The target was a galectin from the conger eel, Conger conger.

Target sequence: MTVEFKNMSFKSGMELKVTGSPNKNASRFVIEVRESDENIALHFTPTFCGVIIMNSMKDGVWGEEVRSSHFPYQCLQEFVVTITFTDTAFYINLHDGHMLEFPNRLQKMRYDFIKIFDDVKVNGMDMK

Starting antibody Fv, with heavy (H:) and light (L:) chains each numbered sequentially: VH: QVQLVQSGGEVKKPGASVKVSCKASGYTFTKRPLSWVRQAPGQGLEWMGWIFALLGFTNYEQKFQGRVTMTTDTSTGTAYMELRSLTSDDTAVYYCARNKNHKDTVSIFHEFDVWGQGTTVTVSS VL: DIQLTQSPDSLAVSLGERATINCKSSQSLLDFVKGKNELAWYQQKPGQPPKLLIYWASTRASGVPDRFSGSGSGTDFTLTISSLQAEDVAVYYCQQYYSAPYTFGGGTKVDIK

Predicted starting complex, target first:
């Protein structure tokens, strides 16, 4: 599934809450907070080998990967993830007792595009 | 120096609520999770949940979900834990504890490096 | 939920002798990305809050004397006090921070024989 949200005006301090269900036999799913196709502030990728991989893209060039072994996802099971950011970092609440920190390498205070794709069904998205 | 100072002990009747405060000093209060842990008389330690003040995120242990509310006042650097519908089983010492943040890790929840002095809550008829 | 089982429940050791405390986890605490076990040890003296001794299973916290050491990996962990001092009389708790709920062991009371 691919869902793209444009003109979102996701500003620093707001919460982006995504509710979804990974597909049967999921390999990975991706949530992106983007400025453009070439500038991705957060590329958040749970991979079903049991690791979350996060990165950014600046002017078409991927940055250094950040990995986490805290992996609360199961195929067909509904999850919630909540994302917010400051000028320096994204904070990702996994709702399993863990929260992840990833640097805001683009250093923008607003991102207009959200993209959610690959092996996931999006059940809801709320921003407040 | 990093310090967590808690409010004084309280005696409550069953069915009441208690709100314990924890004032933090000596570090950036908003950038670290703060946990609440309790210890019944003669018993071990039980984690209740954490709050991350920067974002207002909370994470509650399931048995307390619906009875506990954790809040912060960032202007004073104070955390609060309110436990409702008290029973005698809630008689305990309640601690606030700071989660350590390790520079080379991505998760911001780790072991408890600083503890408050504890607040005794007694629930009796 | 991850259960932590401590043994023994109590232990009496002569001054200057070795004290050994075991903690067993119902599942692995190894964070395979960091290569670290997410287990801590705390000391609690009567009327005091817990004090952090060891984190990542084997790393001493700042200011903790060298006689305290942690070892183990995966599911089996040990706290060792190599030469027991009078001030080491306390209850010792292991704690996992691998996944919520963040559970503690039942405690081990260490006394002087």
């Amino acid at each position: 599934m691919t869902v793209e949200f444009k003109n979102m005006s996701f500003k620093s301090g707001m919460e982006l809450k995504v509710t979804g269900s990974p597909n049967k036999n999921a390999s990975r799913f991706v949530i992106e907070v983007r400025e453009s196709d070439e500038n991705i502030a957060l590329h958040f990728t749970p991979t079903f080998c049991g690791v979350i991989i996060m990165n950014s893209m600046k002017d078409g060039v991927w940055g250094e990967e950040v990995r986490s072994s805290h992996f609360p996802y199961q195929c067909l099971q509904e999850f919630v993830v909540t994302i917010t950011f400051t000028d320096t970092a994204f904070y990702i609440n996994l709702h399993d007792g863990h929260m992840l920190e990833f640097p805001n390498r683009l250093q923008k205070m607003r991102y207009d595009f959200i993209k959610i794709f690959d092996d996931v069904k999006v059940n809801g998205m709320d921003m407040k | 120096q990093v310090q967590l100072v808690q409010s004084g002990g309280e005696v409550k009747k069953p069915g009441a609520s208690v709100k314990v405060s924890c004032k933090a000093s000596g570090y950036t209060f908003t950038k670290r999770p703060l946990s609440w842990v309790r210890q019944a008389p003669g018993q071990g330690l039980e984690w209740m949940g954490w709050i991350f003040a920067l974002l207002g995120f909370t994470n509650y242990e399931q048995k307390f979900q619906g009875r506990v509310t954790m809040t912060t006042d960032t202007s004073t650097g104070t955390a609060y834990m309110e436990l409702r519908s008290l029973t005698s089983d809630d008689t305990a010492v309640y601690y606030c504890a700071r989660n350590k943040n390790h520079k080379d890790t991505v998760s911001i929840f780790h072991e408890f490096d600083v503890w408050g002095q504890g607040t005794t809550v007694t629930v009796s008829s | 939920d991850i259960q932590l089982t401590q043994s023994p429940d109590s232990l009496a050791v002569s001054l200057g002798e070795r004290a050994t405390i075991n903690c067993k986890s119902s599942q692995s605490l190894l964070d395979f990305v960091k290569g670290k076990n997410e287990l801590a040890w705390y000391q609690q003296k009567p009327g005091q809050p817990p004090k952090l001794l060891i984190y990542w299973a084997s790393t001493r916290a700042s200011g903790v004397p060298d006689r305290f050491s942690g070892s183990g990996s995966g599911t089996d962990f040990t706290l060792t006090i190599s030469s027991l001092q009078a001030e080491d009389v306390a209850v010792y708790y292991c704690q996992q921070y691998y996944s919520a709920p963040y559970t503690f062991g039942g405690g081990t009371k260490v006394d002087i024989k």

No binding was measured; every structure and effect described here came from a prediction model.

The first design carried the swap H:W50D in CDR-H2, and its predicted affinity fell far below that of the starting antibody, which remained the baseline. H:Trp50 had packed against the target's Gly97 and Met99 and hydrogen-bonded to the Gly97 backbone (target residues carry no prefix). With aspartate, the model could not place the antibody reliably. A short, charged side chain was probably a poor substitute for a ring that offered both a broad nonpolar face and a hydrogen-bond donor.

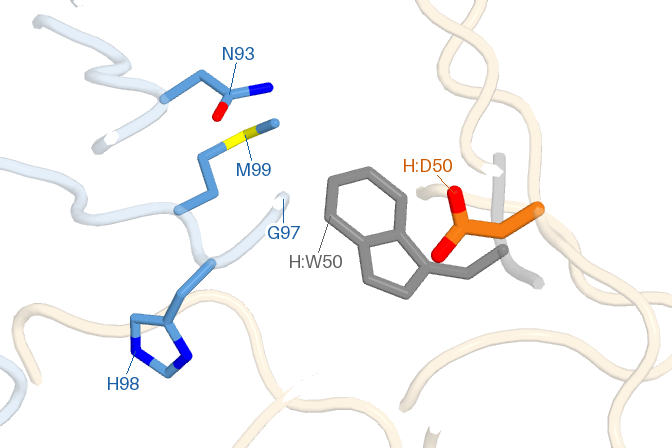
The H:W50D swap near Gly97, His98 and Met99, with the old side chain in gray, the new one in orange and target residues in blue. In every panel, a dashed line is a polar contact in that particular model; the text goes by what most predictions agree on, which may be fewer bonds.

Given L:Y97V in CDR-L3, the model expected essentially unaltered binding, and the swap was not kept. L:Tyr97 had only grazed His98, and valine made no lasting contact. The hydrogen bond from L:Glu38 to His70 and the packing of L:Tyr102 on Gly97 also disappeared, apparently at little cost.

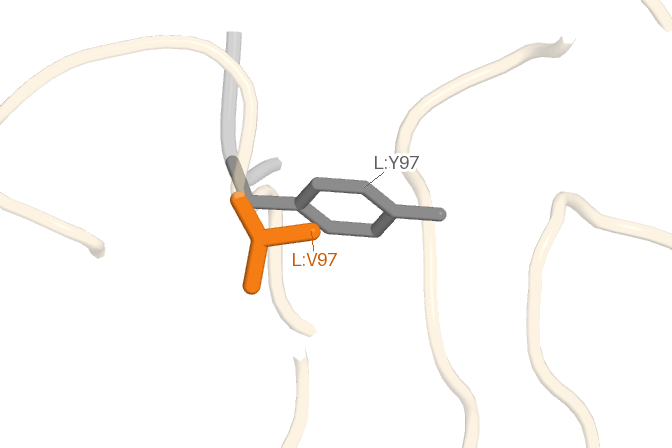
The L:Y97V swap, with no target residue near enough to be drawn.

In the predictions, L:Y102R, also in CDR-L3, appeared to compromise binding, so the baseline stood. L:Tyr102 had rested on Gly97 and hydrogen-bonded to both its backbone and His98. The arginine design gave no dependable pose. Arginine can donate hydrogen bonds, but its flexible, charged side chain may have fitted this target loop less well than a rigid phenol.

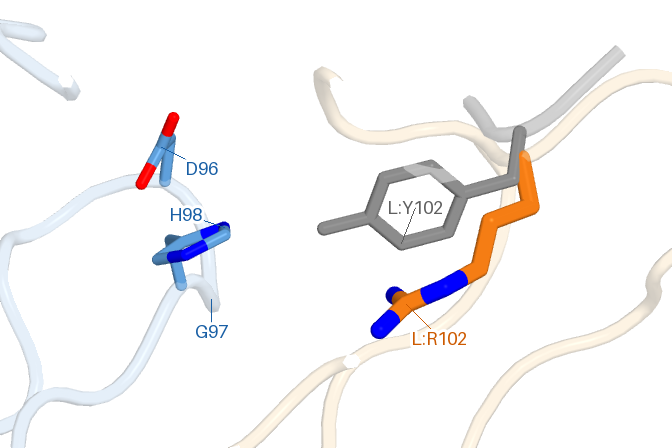
The L:Y102R swap beside Asp96, Gly97 and His98.

The computed affinity with H:V106Q in CDR-H3 trailed that of the baseline, and valine was retained. H:Val106 had packed against Val66, Ser68 and Leu100 while its backbone hydrogen-bonded to that of Glu101, on a target strand. Glutamine left the binding geometry uncertain, plausibly because it brought a polar amide to a largely nonpolar patch.

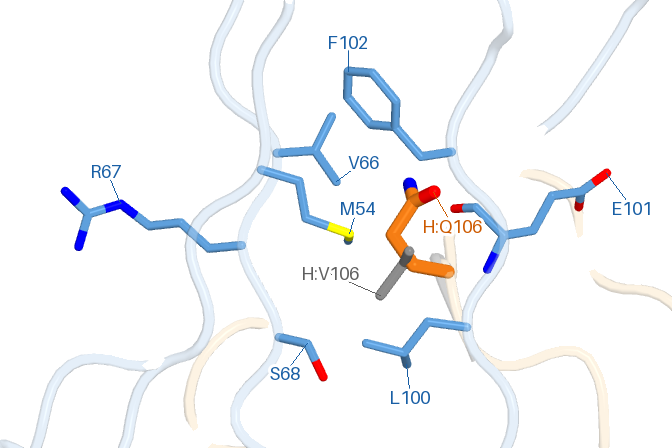
The H:V106Q swap among Val66, Ser68, Leu100 and Glu101.

With H:F57W in CDR-H2, the model expected greatly improved binding, and this design became the baseline. H:Phe57 had lain across Glu15, Thr82, Thr84, Asn93 and Met99, all on strands. Tryptophan kept these contacts, reached Tyr91 and Ile92, and added a hydrogen bond to Glu15. Its larger ring and its NH group seemed well matched to a broad surface with an acidic residue alongside.

Elsewhere, H:Ile108 gained contact with Glu101 and L:Ala100 with Gly97. H:Val106 lost its packing on Leu100, L:Tyr102 its packing on Gly97, and L:Glu38 its bond to His70.

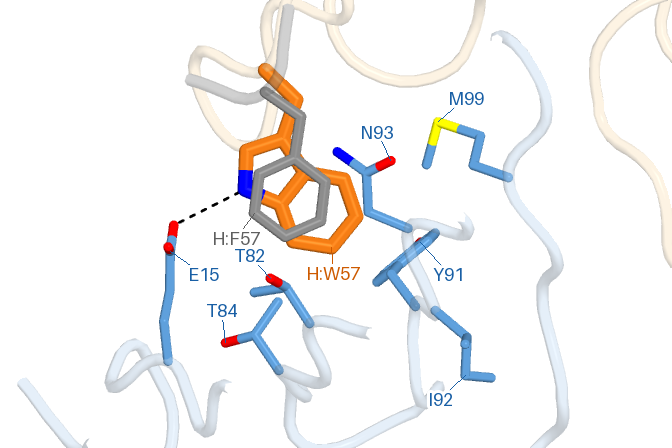
The H:F57W swap with Glu15, Thr82, Thr84, Tyr91, Ile92, Asn93 and Met99.

Next, H:S107D in CDR-H3 appeared to weaken predicted binding and was not adopted. Serine had only brushed His98, Met99 and Leu100 in this baseline, whereas aspartate hydrogen-bonded to Ser68 and His98. L:Tyr98 also gained a backbone bond to His70, and H:Val106 traded contact with Ser68 for packing on Glu101. However, L:Ala100 left Gly97, and L:Tyr102 lost its bond to the Gly97 backbone. The new bonds may not have repaid this loosening around the loop.

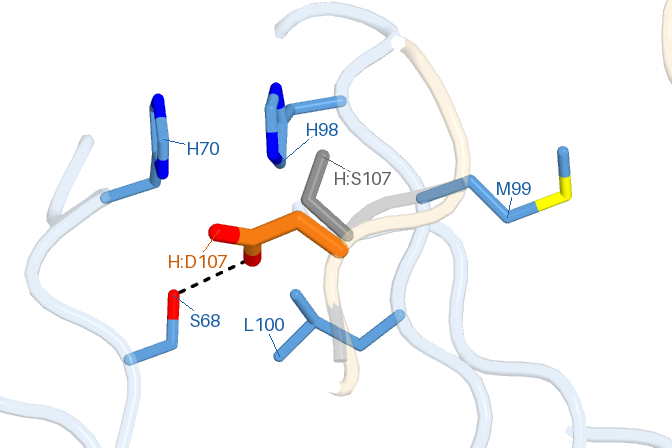
The H:S107D swap near Ser68, His70 and His98.

The modelled affinity conferred by H:F52I in CDR-H2 lay far below that of the baseline, so the swap was discarded. H:Phe52 had packed on both Tyr91 and Met99, but isoleucine reached only Met99. Its neighbors suffered too: H:Trp50 lost its bond to Gly97, H:Trp57 its contact with Ile92, and H:Asn59 its packing on Gly97. This suggested that the aromatic ring supported the surrounding loop in a way that a smaller, branched hydrophobe could not.

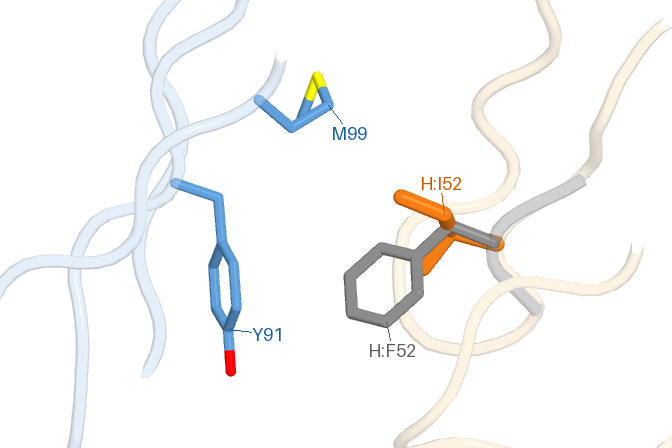
The H:F52I swap next to Tyr91 and Met99.

Given H:V106F, the model expected about the same binding, and the baseline was unchanged. Valine had been packing on Met54, Val66 and Ser68. Phenylalanine kept Val66 and the backbone bond to Glu101 but exchanged Met54 and Ser68 for Pro103. Taken with the glutamine result, this implied that nonpolar character mattered more here than size.

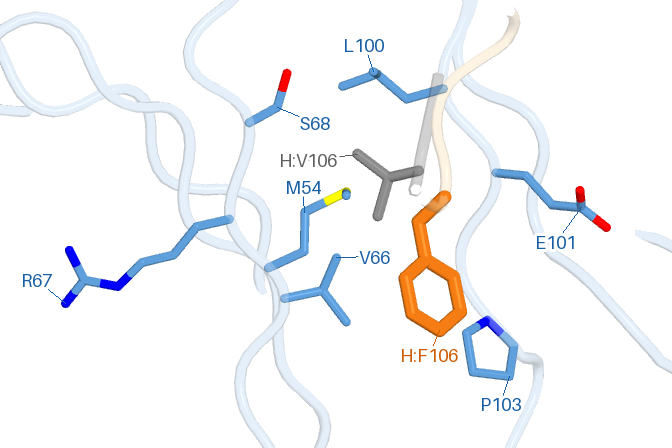
The H:V106F swap with Met54, Val66, Ser68, Glu101 and Pro103.

Together, H:F52L and H:N59S in CDR-H2 appeared to compromise binding severely in the predictions, and neither was kept. H:Phe52 had contacted Tyr91 and Met99, and H:Asn59 had contacted Gly97; after the swaps, no reliable pose emerged. The result was consistent with a need for an aromatic ring at H:52, although the two effects could not be separated.

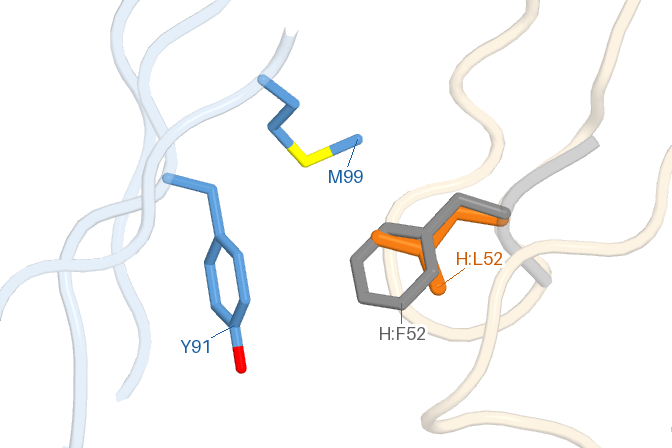
The H:F52L swap beside Tyr91 and Met99.

The predicted affinity conferred by H:V106P and H:I108F, both in CDR-H3, exceeded that of the baseline, and the pair was carried forward. Proline preserved valine's packing on Met54, Val66 and Ser68 and its backbone bond to Glu101, and added Leu100. Like the isoleucine before it, H:Phe108 packed on Met99 and Glu101. It also reached Tyr91, although isoleucine's backbone bond to Met99 was not seen in this model. Proline may have stiffened the loop while phenylalanine covered more nonpolar surface, but neither was tested alone.

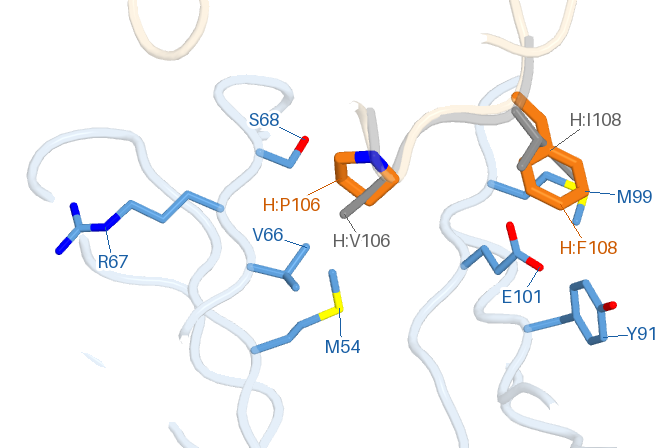
The H:V106P and H:I108F swaps with Met54, Val66, Ser68, Tyr91, Met99 and Glu101.

With L:D31T in CDR-L1 and L:S99R in CDR-L3, the model expected diminished binding, so both were set aside. L:Asp31 had hydrogen-bonded to Ser69, whereas threonine merely packed against it. L:Ser99 had made no stable contact, and arginine only skimmed His98. In addition, L:Phe32 came away from Val51 and Ser69, and H:Phe108 from Tyr91. The missing bond may have unsettled CDR-L1, but either swap could have been responsible.

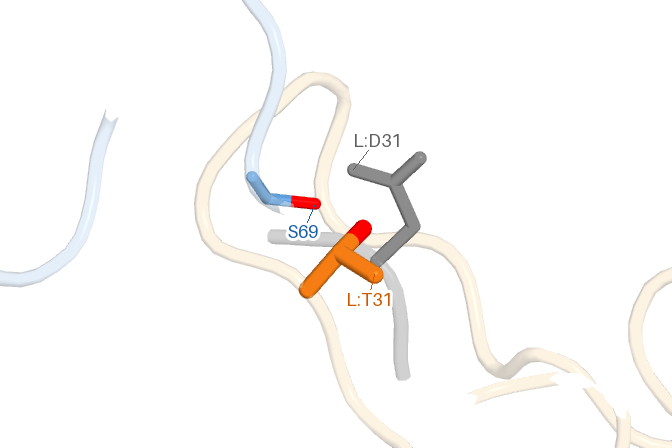
The L:D31T swap next to Ser69.

In the model, H:W57M appeared to undermine binding sharply, and tryptophan stayed. H:Trp57 had bonded to Glu15 and spread over Thr84, Tyr91, Ile92, Asn93 and Met99, of which methionine retained only Met99. H:Trp50 and H:Asn59 also stopped packing on Gly97, and L:Tyr102 lost its bond there. The series of methionine, phenylalanine and tryptophan suggested that this surface rewarded a wide, flat ring more than hydrophobicity alone.

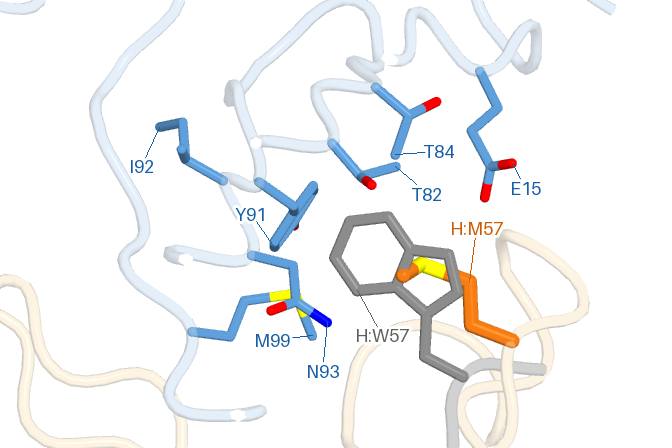
The H:W57M swap with Glu15, Thr84, Tyr91, Ile92, Asn93 and Met99.

The computed affinity with H:D104N in CDR-H3 roughly equalled that of the baseline, and the swap was not kept. Neither aspartate nor asparagine made steady contact with the target, which probably explained why removing the charge mattered so little.

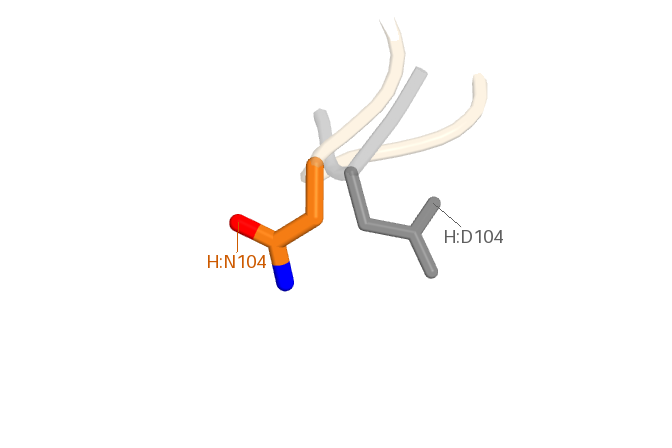
The H:D104N swap, with no target residue within drawing distance.

Given H:S107D again, now between H:Pro106 and H:Phe108, the model expected improved binding, and this design became the baseline. Serine had again lain only loosely against His98, Met99 and Leu100. This time aspartate hydrogen-bonded to Ser68 and His70, rather than Ser68 and His98, and packed on His70, with no losses elsewhere. The same swap had lowered predicted binding between valine and isoleucine, so the new neighbors probably positioned the carboxylate to reach its polar partners without disturbing the contacts at Gly97.

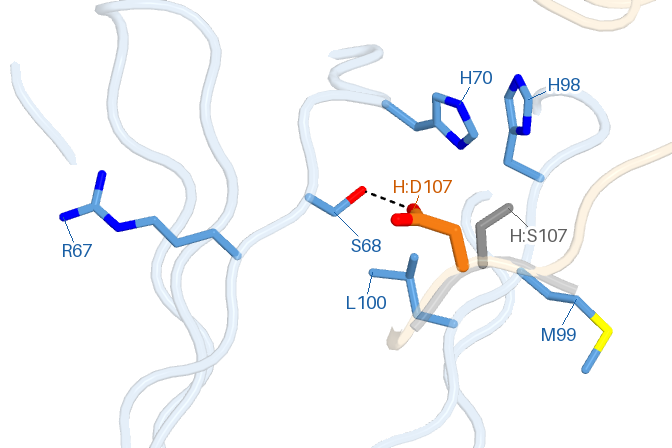
The H:S107D swap with Ser68, His70, His98 and Leu100.

In the predictions, H:R32H with H:P33L in CDR-H1 appeared to be neutral, and the baseline stood. Neither original residue had engaged the target consistently. Histidine did not either, and leucine made only glancing contact with Met99, suggesting that these positions lay at the margin of the site.

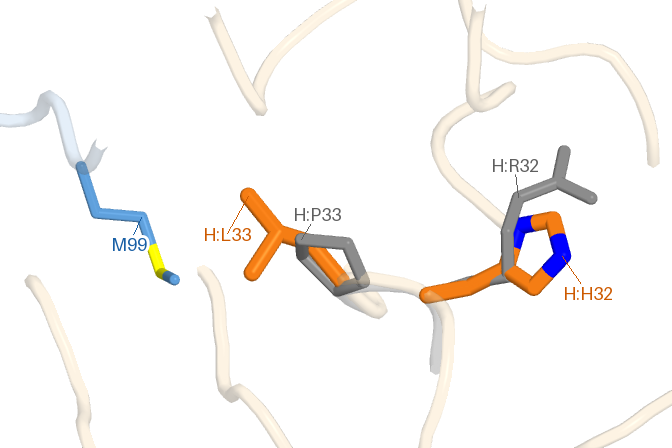
The H:R32H and H:P33L swaps, with the target's Met99.

The modelled affinity conferred by H:K100M in CDR-H3 about matched that of the baseline, so lysine was retained. Neither side chain had a lasting contact with the target. H:Asp107 gained packing on Leu100, but this made no evident difference.

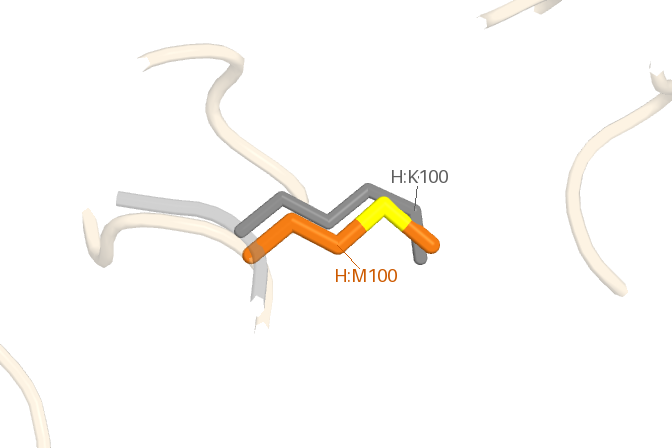
The H:K100M swap, with no target residue close enough to show.

With L:K34L in CDR-L1, the model expected little change in binding, and the swap was not adopted. Lysine had been at the fringe of Arg67, and leucine made no stable contact. H:Asp107 again picked up Leu100. Removing a positive charge near an arginine might have helped, but the two were presumably too loosely associated for it to matter.

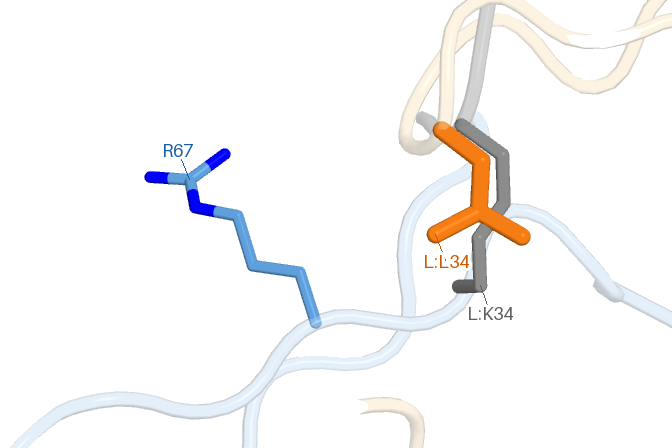
The L:K34L swap near Arg67.

The best design overall therefore carried H:F57W, H:V106P, H:S107D and H:I108F, with the light chain unchanged. Its interface was modelled with confidence, and its predicted binding was far better than that of the starting antibody.

Final sequence: VH: QVQLVQSGGEVKKPGASVKVSCKASGYTFTKRPLSWVRQAPGQGLEWMGWIFALLGWTNYEQKFQGRVTMTTDTSTGTAYMELRSLTSDDTAVYYCARNKNHKDTPDFFHEFDVWGQGTTVTVSS VL: DIQLTQSPDSLAVSLGERATINCKSSQSLLDFVKGKNELAWYQQKPGQPPKLLIYWASTRASGVPDRFSGSGSGTDFTLTISSLQAEDVAVYYCQQYYSAPYTFGGGTKVDIK

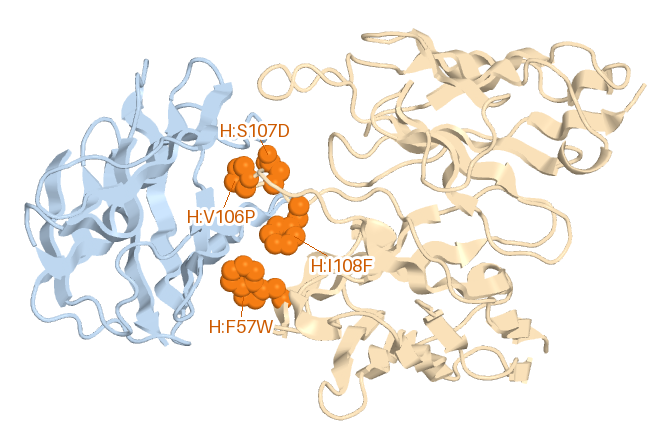
The whole final complex, with the target in pale blue, the antibody in pale orange and side chains that differ from the start as orange spheres.

The predictions favored, above all, aromatic residues in CDR-H2 against the target surface around Tyr91 and Met99: tryptophan at H:50 to bond to the Gly97 backbone, phenylalanine at H:52, and tryptophan at H:57 to span the strands and bond to Glu15. In CDR-H3, they favored a nonpolar residue at H:106 against Met54 and Val66, best as proline paired with phenylalanine at H:108. In the final model, these residues made backbone hydrogen bonds to Glu101 and Met99, respectively. Aspartate at H:107, facing Ser68 and His70, was favored only once that pair was present.

In the light chain, the predictions favored keeping L:Tyr102 against Gly97 and His98 and, less certainly, L:Asp31 as a hydrogen-bond partner for Ser69. Swaps at positions with little or no target contact generally changed little. What the model disfavored was replacing the central rings with aliphatic or charged side chains, placing a polar amide at H:106, and gaining new hydrogen bonds at the expense of the hold on Gly97.